# Substitutions in a minibinder against a bacterial 2Fe-2S ferredoxin-type domain-containing protein

Target, a bacterial 2Fe-2S ferredoxin-type domain-containing protein: MPNQPQVFIANRSLTITVNPAYSLLNNYLMQRIPVQTLCGGKAACGRCRFRVLAGRTHLSPVRPAELARLGETLIAAGWRLSCQSHALRDLTIELPEMDEELEP

Starting design: SARLRAEMKRIADKFMATGSDEELLADLDRATAPYDDPGPELVFMLDYAVENYPDRANDLFAAFQKNPIYAFFYEAWLALQ

In silico complex, binder last:
Amino acid sequence: MPNQPQVFIANRSLTITVNPAYSLLNNYLMQRIPVQTLCGGKAACGRCRFRVLAGRTHLSPVRPAELARLGETLIAAGWRLSCQSHALRDLTIELPEMDEELEP
Amino acid sequence: SARLRAEMKRIADKFMATGSDEELLADLDRATAPYDDPGPELVFMLDYAVENYPDRANDLFAAFQKNPIYAFFYEAWLALQ
């Protein structure tokens, strides 16, 4: 069994290896991957959002705070919060750039 | 967080004394609620149980699997072995 999930960040042409015990946000921060965050992982600001392109079932379940912040429509479209999400298996995602304007 | 790790130990010890899955899951919900990313400490709890309660660690594994959030971290723990 693979010990380390691979996350392909398609819009950055970058693959990283993540530890599933830590949130995706914490994996990014520990590996110095640029990611927007204002609230520090409290699911309040929504800036750590990302969109799943492949491997949606490899992520931890949608948490209540995540659903409250993003809403059903964005979740259905594949959006998740990096601070609330853990990857158990390989993923392909889009991760907004640091200079990308995000909706509040 | 050292505080959350200490709490994980206390909750594990209590579960081994009571055998109550419902109390375990409620204790975990309460202890983790203030923390943004309690995953590492949940994984730590499973390591702690194997080390300190090898004959009963399977009971804790089964209890984790009764809730989708904790079942995910049991699977994360397995992947890290």

All structures and binding outcomes described here are computed, not measured.

## The binder's loop and helix 5

The first mutant, Y35E, is predicted to be advantageous and becomes the running best. Tyr35, in a binder loop, has no lasting contact with the target, whereas Glu35 hydrogen bonds through its backbone to the target's Arg63. The neighboring Asp36 gains a similar bond, and in binder helix 5, Ile69 meets target Pro61 and Phe72 reaches target Ala87. Since the new bonds use the backbone, the benefit may come from how the loop settles.

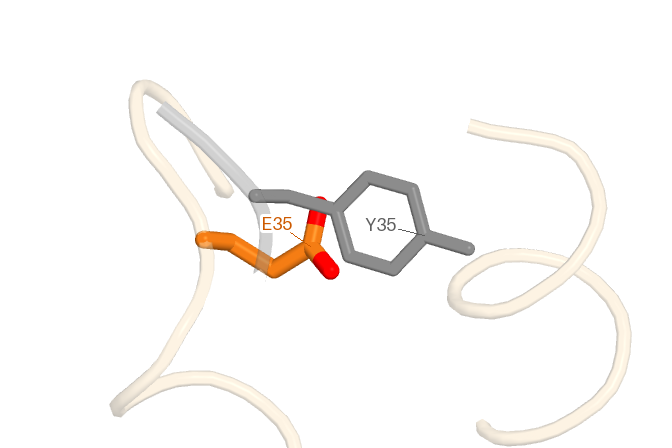
Y35E, with no target residue near enough to draw; close-ups show old side chains in gray, new ones in orange and target residues in blue. In every panel, a dashed line is a polar contact in that particular model; the text follows the consensus of the predictions, so the two can differ.

D37L/F72Y is strongly disfavored by the calculation. The binder's Asp37 hydrogen bonds to target Ser23, Asn26 and His86, which leucine's side chain cannot do, and Leu37 lies against Arg63 instead. Phe72 covers the target's Leu59, Ser60, Pro61, His86, Ala87 and Leu88. Tyr72 bonds to the backbone of residues 86 to 88 but leaves Leu59 and Pro61. The lost polar network is a plausible cost, although the two substitutions cannot be separated here.

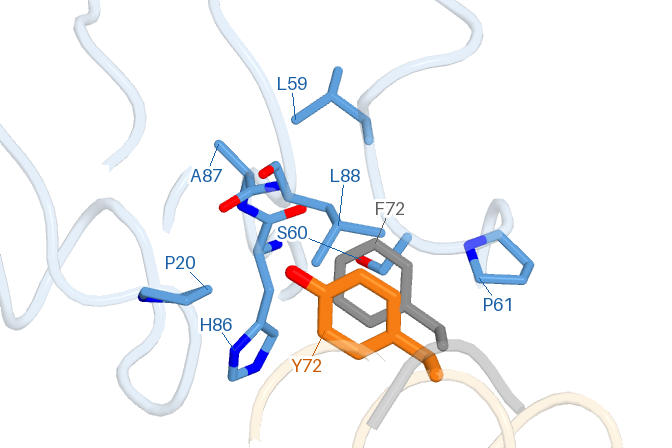
F72Y beside target residues including Leu59, Pro61, His86 and Leu88.

D37I/I69G is predicted to be severely damaging. Like leucine, the binder's Ile37 gives up the aspartate's hydrogen bonds and rests on target Arg63. Gly69 has no side chain to put against target Pro61, and glycine tends to destabilize helices. The binder loop also loses Asp36's packing on target Gly41 and Lys42. Either substitution could contribute, as each removes something the interface was using.

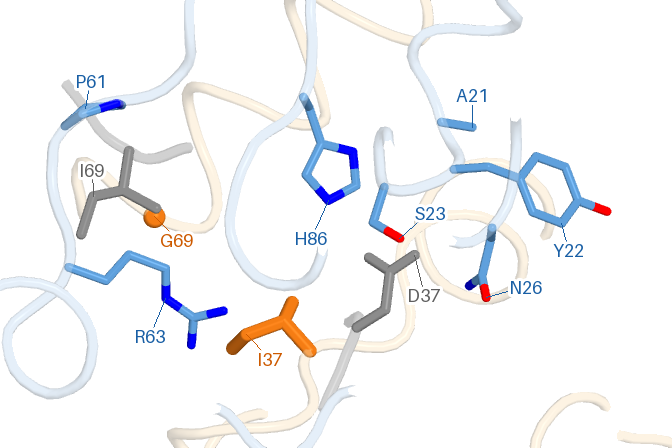
D37I/I69G with target Ser23, Asn26, Pro61, Arg63 and His86.

A79M is predicted to be tolerated, with no clear change, so the running best keeps Ala79. This helix 5 alanine only grazes the target's Pro2 and Asn3, while the longer methionine reaches Pro5, Pro20 and Leu88. The added nonpolar contact brings no evident benefit, and the contacts alone do not say why.

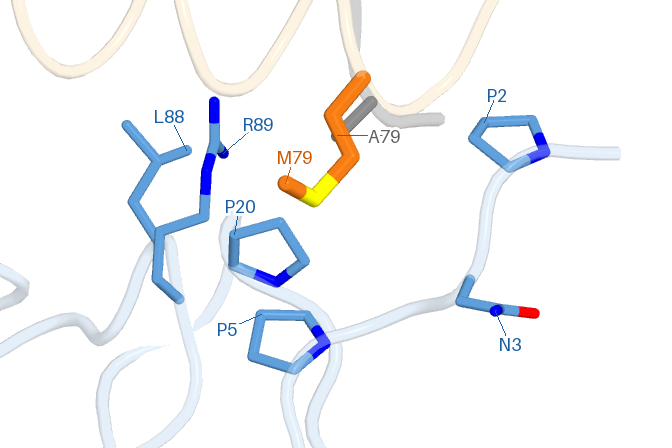
A79M near target Pro2, Asn3, Pro5, Pro20 and Leu88.

The calculation heavily disfavors F72K/E75D and finds no reliable placement for the mutant. In the running best, binder Phe72 spans the patch around target Pro61 and His86, and Glu75 leans on target Leu88. Lysine puts a flexible, charged chain where a flat ring lay, and aspartate shortens the reach toward Leu88. Losing the ring seems the larger disturbance, but that is an inference from a double mutant.

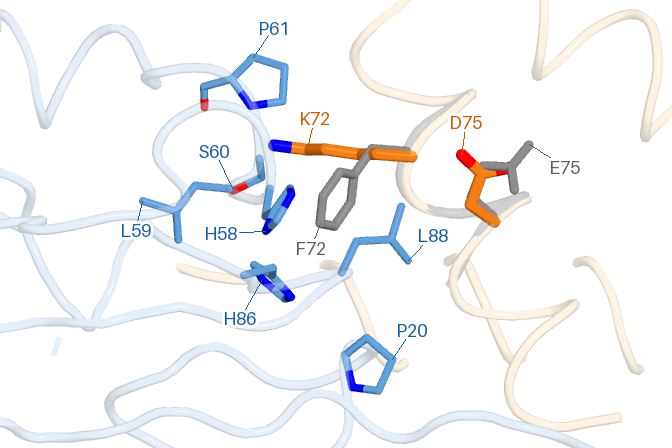
F72K/E75D laid onto the earlier design's pose, with target Pro61, His86 and Leu88.

## Polar and nonpolar contacts around His86 and Pro61

D37S is predicted to be highly damaging by itself, leaving the binder's position on the target uncertain. Serine can form hydrogen bonds, but it is shorter than aspartate and uncharged. It probably cannot replace a carboxylate that engages target Asn26 and His86 along with both the side chain and backbone of Ser23. Polarity alone is evidently not enough at binder position 37.

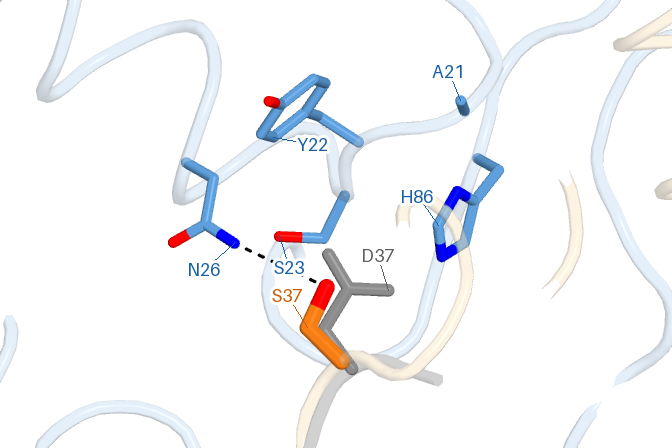
D37S with target Ser23, Asn26 and His86.

I69D is disfavored by the calculation. The binder's Ile69 rests on target Pro61, and Asp69 trades that contact for a salt bridge with target Arg63. Meanwhile, the backbones of binder Glu35 and Asp36 lose their bonds to the same arginine. The new charge may draw Arg63 away from the loop while leaving the proline without a nonpolar partner.

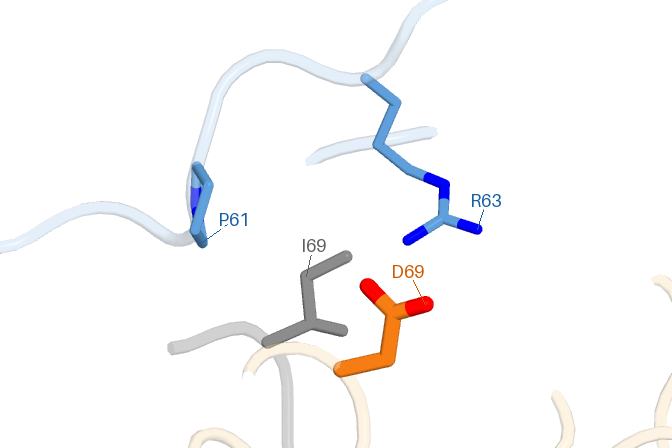
I69D with target Pro61 and Arg63.

F72Y/L80Y is predicted to do substantial damage, and no dependable complex emerges. Both positions lie in binder helix 5, where Phe72 covers the patch around target His86 and Leu80 touches target Pro20. Each substitution adds bulk and a hydroxyl to a nonpolar side chain. Either could spoil the fit, and without a trustworthy structure the cause stays open.

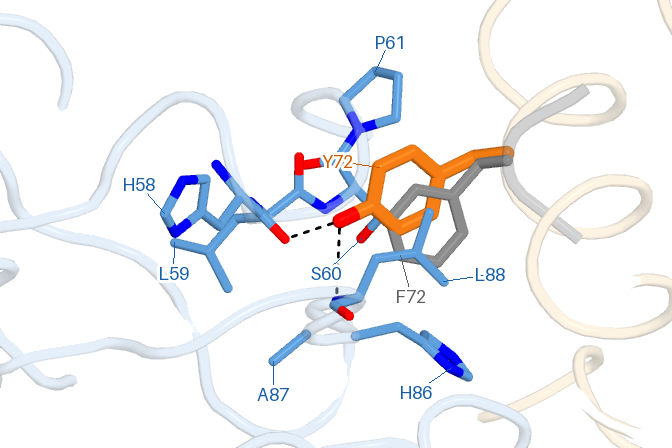
F72Y with target Leu59, Ser60, Pro61, His86 and Leu88.

P68V/F72Q is also strongly disfavored. The binder's Pro68 just brushes target Pro61, and Val68 makes no persistent contact. Gln72 stays on target Ser60 and Pro61 but no longer covers Leu59 or residues 86 to 88, and the binder loop loses its backbone bonds to Arg63. A narrow, polar side chain appears to be a poor replacement for the ring, though removing the proline may matter too.

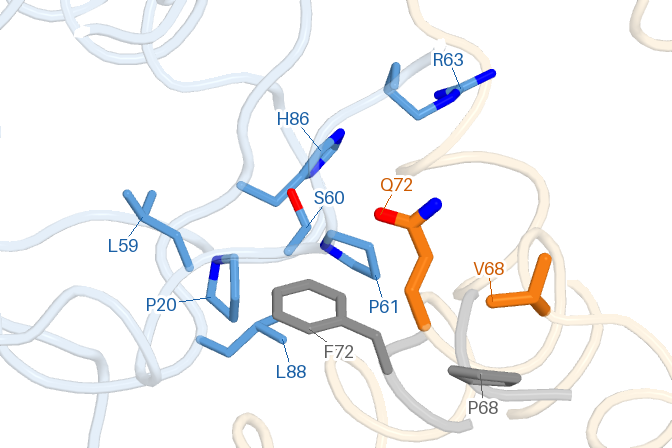
P68V/F72Q with target Ser60, Pro61, His86 and Leu88.

## The Pro20 and Ala21 side, and positions off the interface

V43A is predicted to be very damaging, and the mutant cannot be placed with confidence. Val43, in binder helix 3, contacts the target's Ala21, and alanine has less reach. So modest a contact does not readily explain so large an effect. The valine may also support the binder's own helix packing.

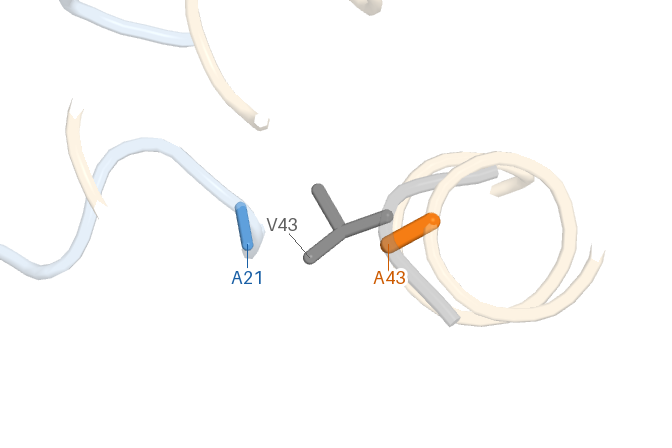
V43A with target Ala21.

The calculation favors A76V, which joins Y35E in the running best. Ala76 in binder helix 5 touches target Pro20, and the larger Val76 touches both Pro20 and Ala21. A small branched hydrocarbon plausibly fills the space beside these nonpolar residues better. The gain comes even though binder Val43 leaves target Ala21, Phe72 leaves Ala87 and Glu75 leaves Leu88.

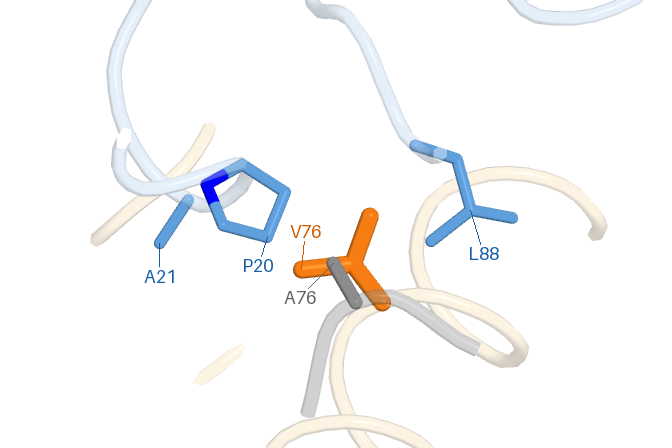
A76V with target Pro20, Ala21 and Leu88.

A2P/E41D is predicted to be advantageous, and both substitutions are carried forward. Position 2 is in binder helix 1 and position 41 in helix 3, and neither holds a contact with the target before or after. The interface even loses the salt bridge from binder Asp36 to target Lys42. The contacts do not account for the gain, which might arise within the binder's fold.

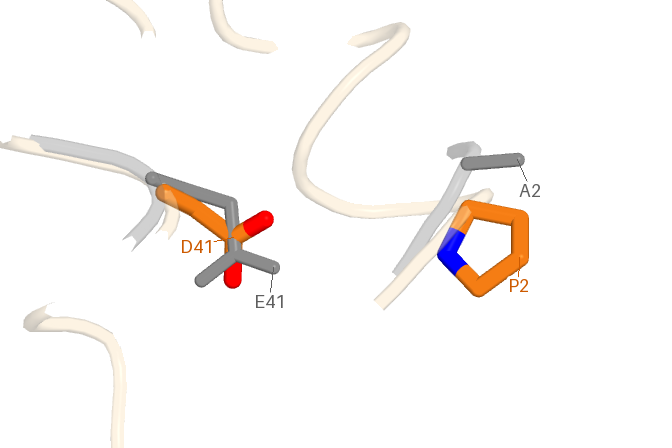
A2P/E41D, with no target residue near enough to draw.

## The Lys42 and Arg63 side, and the Pro61 patch

E35D is disfavored by the calculation. In the running best, the binder's Glu35 now only skims target Arg63 and Gln84. The shorter Asp35 lies against target Lys42, and binder Asp36 recovers its salt bridge to that lysine. These apparent gains do not explain the outcome, but they suggest that pairing charges with Lys42 is no sure route to improvement.

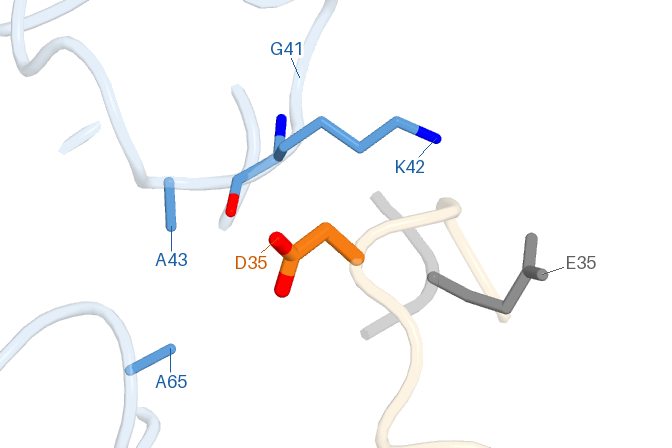
E35D with target Gly41, Lys42, Ala43 and Ala65.

F72Y/L80V is predicted to be markedly damaging. The binder's Tyr72 keeps the phenylalanine's packing partners and adds hydrogen bonds to the backbone of target His86, Ala87 and Leu88. Val80 loses the faint contact Leu80 has with target Asn19 and Ala21. The binder loop gains bonds to target Arg63 and Gln84 while leaving Gly41. Little here explains so large a drop, and it cannot be assigned to either substitution.

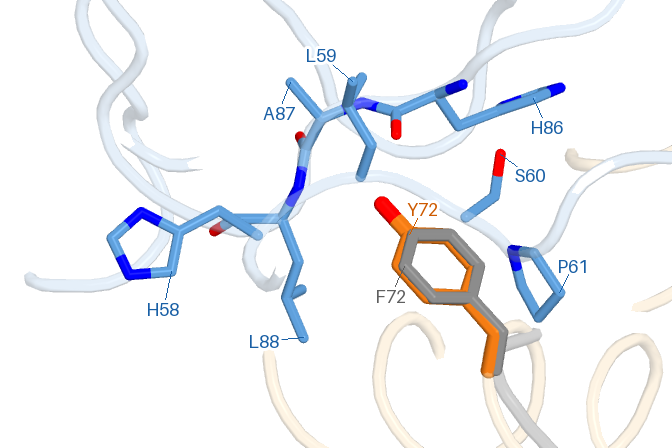
F72Y with target Leu59, Pro61, His86, Ala87 and Leu88.

P68I/I69L/F72P is heavily disfavored and yields no credible binding geometry. All three original binder residues pack against target Pro61, with Ile69 also reaching Arg63, so the whole cluster changes at once. Proline at 72 removes the aromatic ring and may also distort helix 5, since it lacks a backbone NH. The individual effects remain unknown.

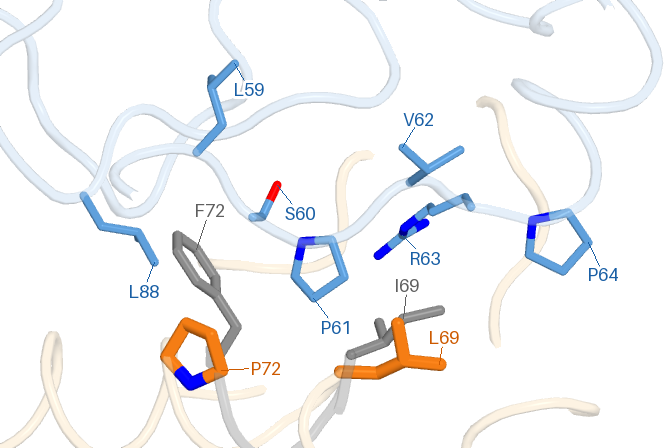
I69L and F72P with target Leu59, Ser60, Pro61 and Arg63.

E35T is predicted to be damaging. The binder's light contact with target Arg63 and Gln84 gives way to equally light contact with Gly41 and Lys42, which explains little. Charge alone cannot be the answer, because aspartate is disfavored too. Glutamate's length and flexibility, together with its charge, may suit this loop.

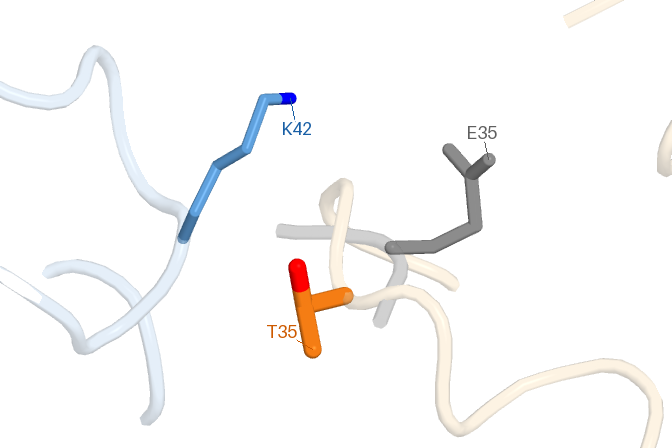
E35T with target Lys42.

The calculation favors A12L/T32I/A33R, and all three substitutions enter the running best. Position 12 in binder helix 1 stays clear of the target, and loop residue Ile32 grazes target Arg63 much as threonine does. Arg33 makes a backbone hydrogen bond to Arg63 that Ala33 lacks. Further along the loop, Pro34 packs on target Ala65 and bonds through its backbone to Gln84, and Glu35 meets Lys42, while Asp36 leaves Gly41 and Pro38 leaves Arg63. A better seated loop may explain the gain, but no single substitution can be credited.

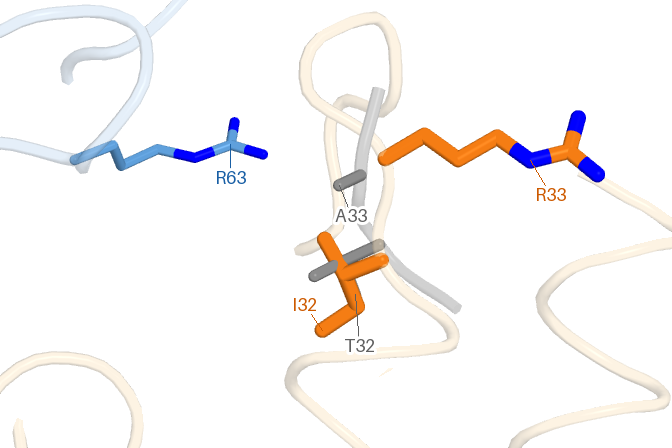
T32I and A33R with target Arg63.

E35I/F73L is predicted to be severely damaging. Binder Ile35 loses the glutamate's contact with target Lys42, and Leu73 in helix 5 loses the phenylalanine's contact with target His86. The new interactions of binder Arg33 and Pro34 disappear too. Gains elsewhere, including the salt bridge from binder Asp36 to Lys42 and a backbone bond from Ala79 to target Asn3, do not compensate. Both a shifted loop and the missing ring beside His86 could contribute.

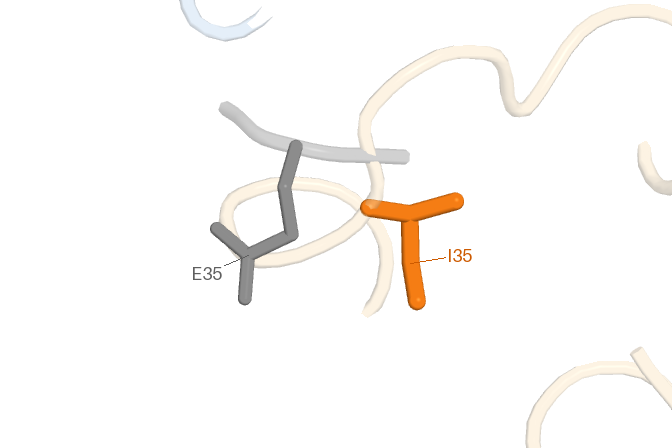
E35I, with the old binder laid onto the new pose and no target residue near enough to draw.

F72Y on its own is disfavored by the calculation. The binder's Tyr72 retains packing against target Leu59, Ser60, Pro61, His86 and Leu88 and again bonds to the backbone of residues 86 to 88. The contacts look richer, so they do not explain the loss. Burying the hydroxyl may cost more in lost hydration or fit than its hydrogen bonds return.

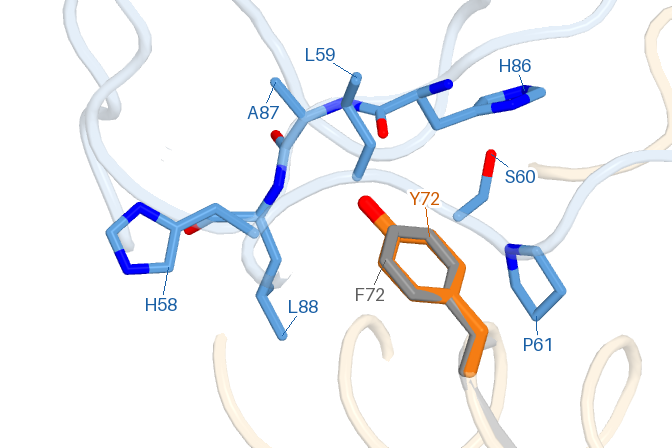
F72Y with target Leu59, Ser60, Pro61, His86, Ala87 and Leu88.

## The whole interface

The best design overall carries A2P/A12L/T32I/A33R/Y35E/E41D/A76V. The calculation strongly favors it over the start and places it on the target with confidence.

Final design: SPRLRAEMKRILDKFMATGSDEELLADLDRAIRPEDDPGPDLVFMLDYAVENYPDRANDLFAAFQKNPIYAFFYEVWLALQ

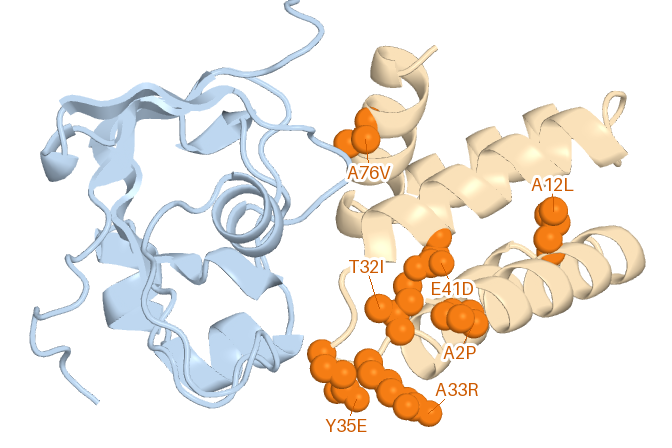
The final complex, with the target in pale blue, the binder in pale orange and side chains that differ from the start as orange spheres.

The predictions favor a binder that holds this target with a polar anchor and an aromatic one. Binder position 37 calls for aspartate, which hydrogen bonds to target Ser23, Asn26 and His86. Position 72 calls for phenylalanine, lying across target Leu59, Ser60, Pro61, His86 and Leu88. Every mutant that replaces either is disfavored, including the conservative single substitutions D37S and F72Y.

Around these anchors, the calculation prefers nonpolar side chains: Ile69 against target Pro61, Val76 against Pro20 and Ala21, and valine over alanine at binder position 43. Binder Pro68 and Phe73 also touch the target and are reasonable to keep, though they are only changed in combination. The favored loop presents the backbones of Arg33, Pro34 and Asp36 to target Arg63 and Gln84, with glutamate at 35 rather than tyrosine, aspartate or threonine.

The predictions argue against trading the packing at position 69 for a charge, and against judging a substitution by added contacts alone. Salt bridges to target Lys42 or Arg63, extra hydrogen bonds from position 72 and more bulk at 79 all appear in mutants with no predicted advantage.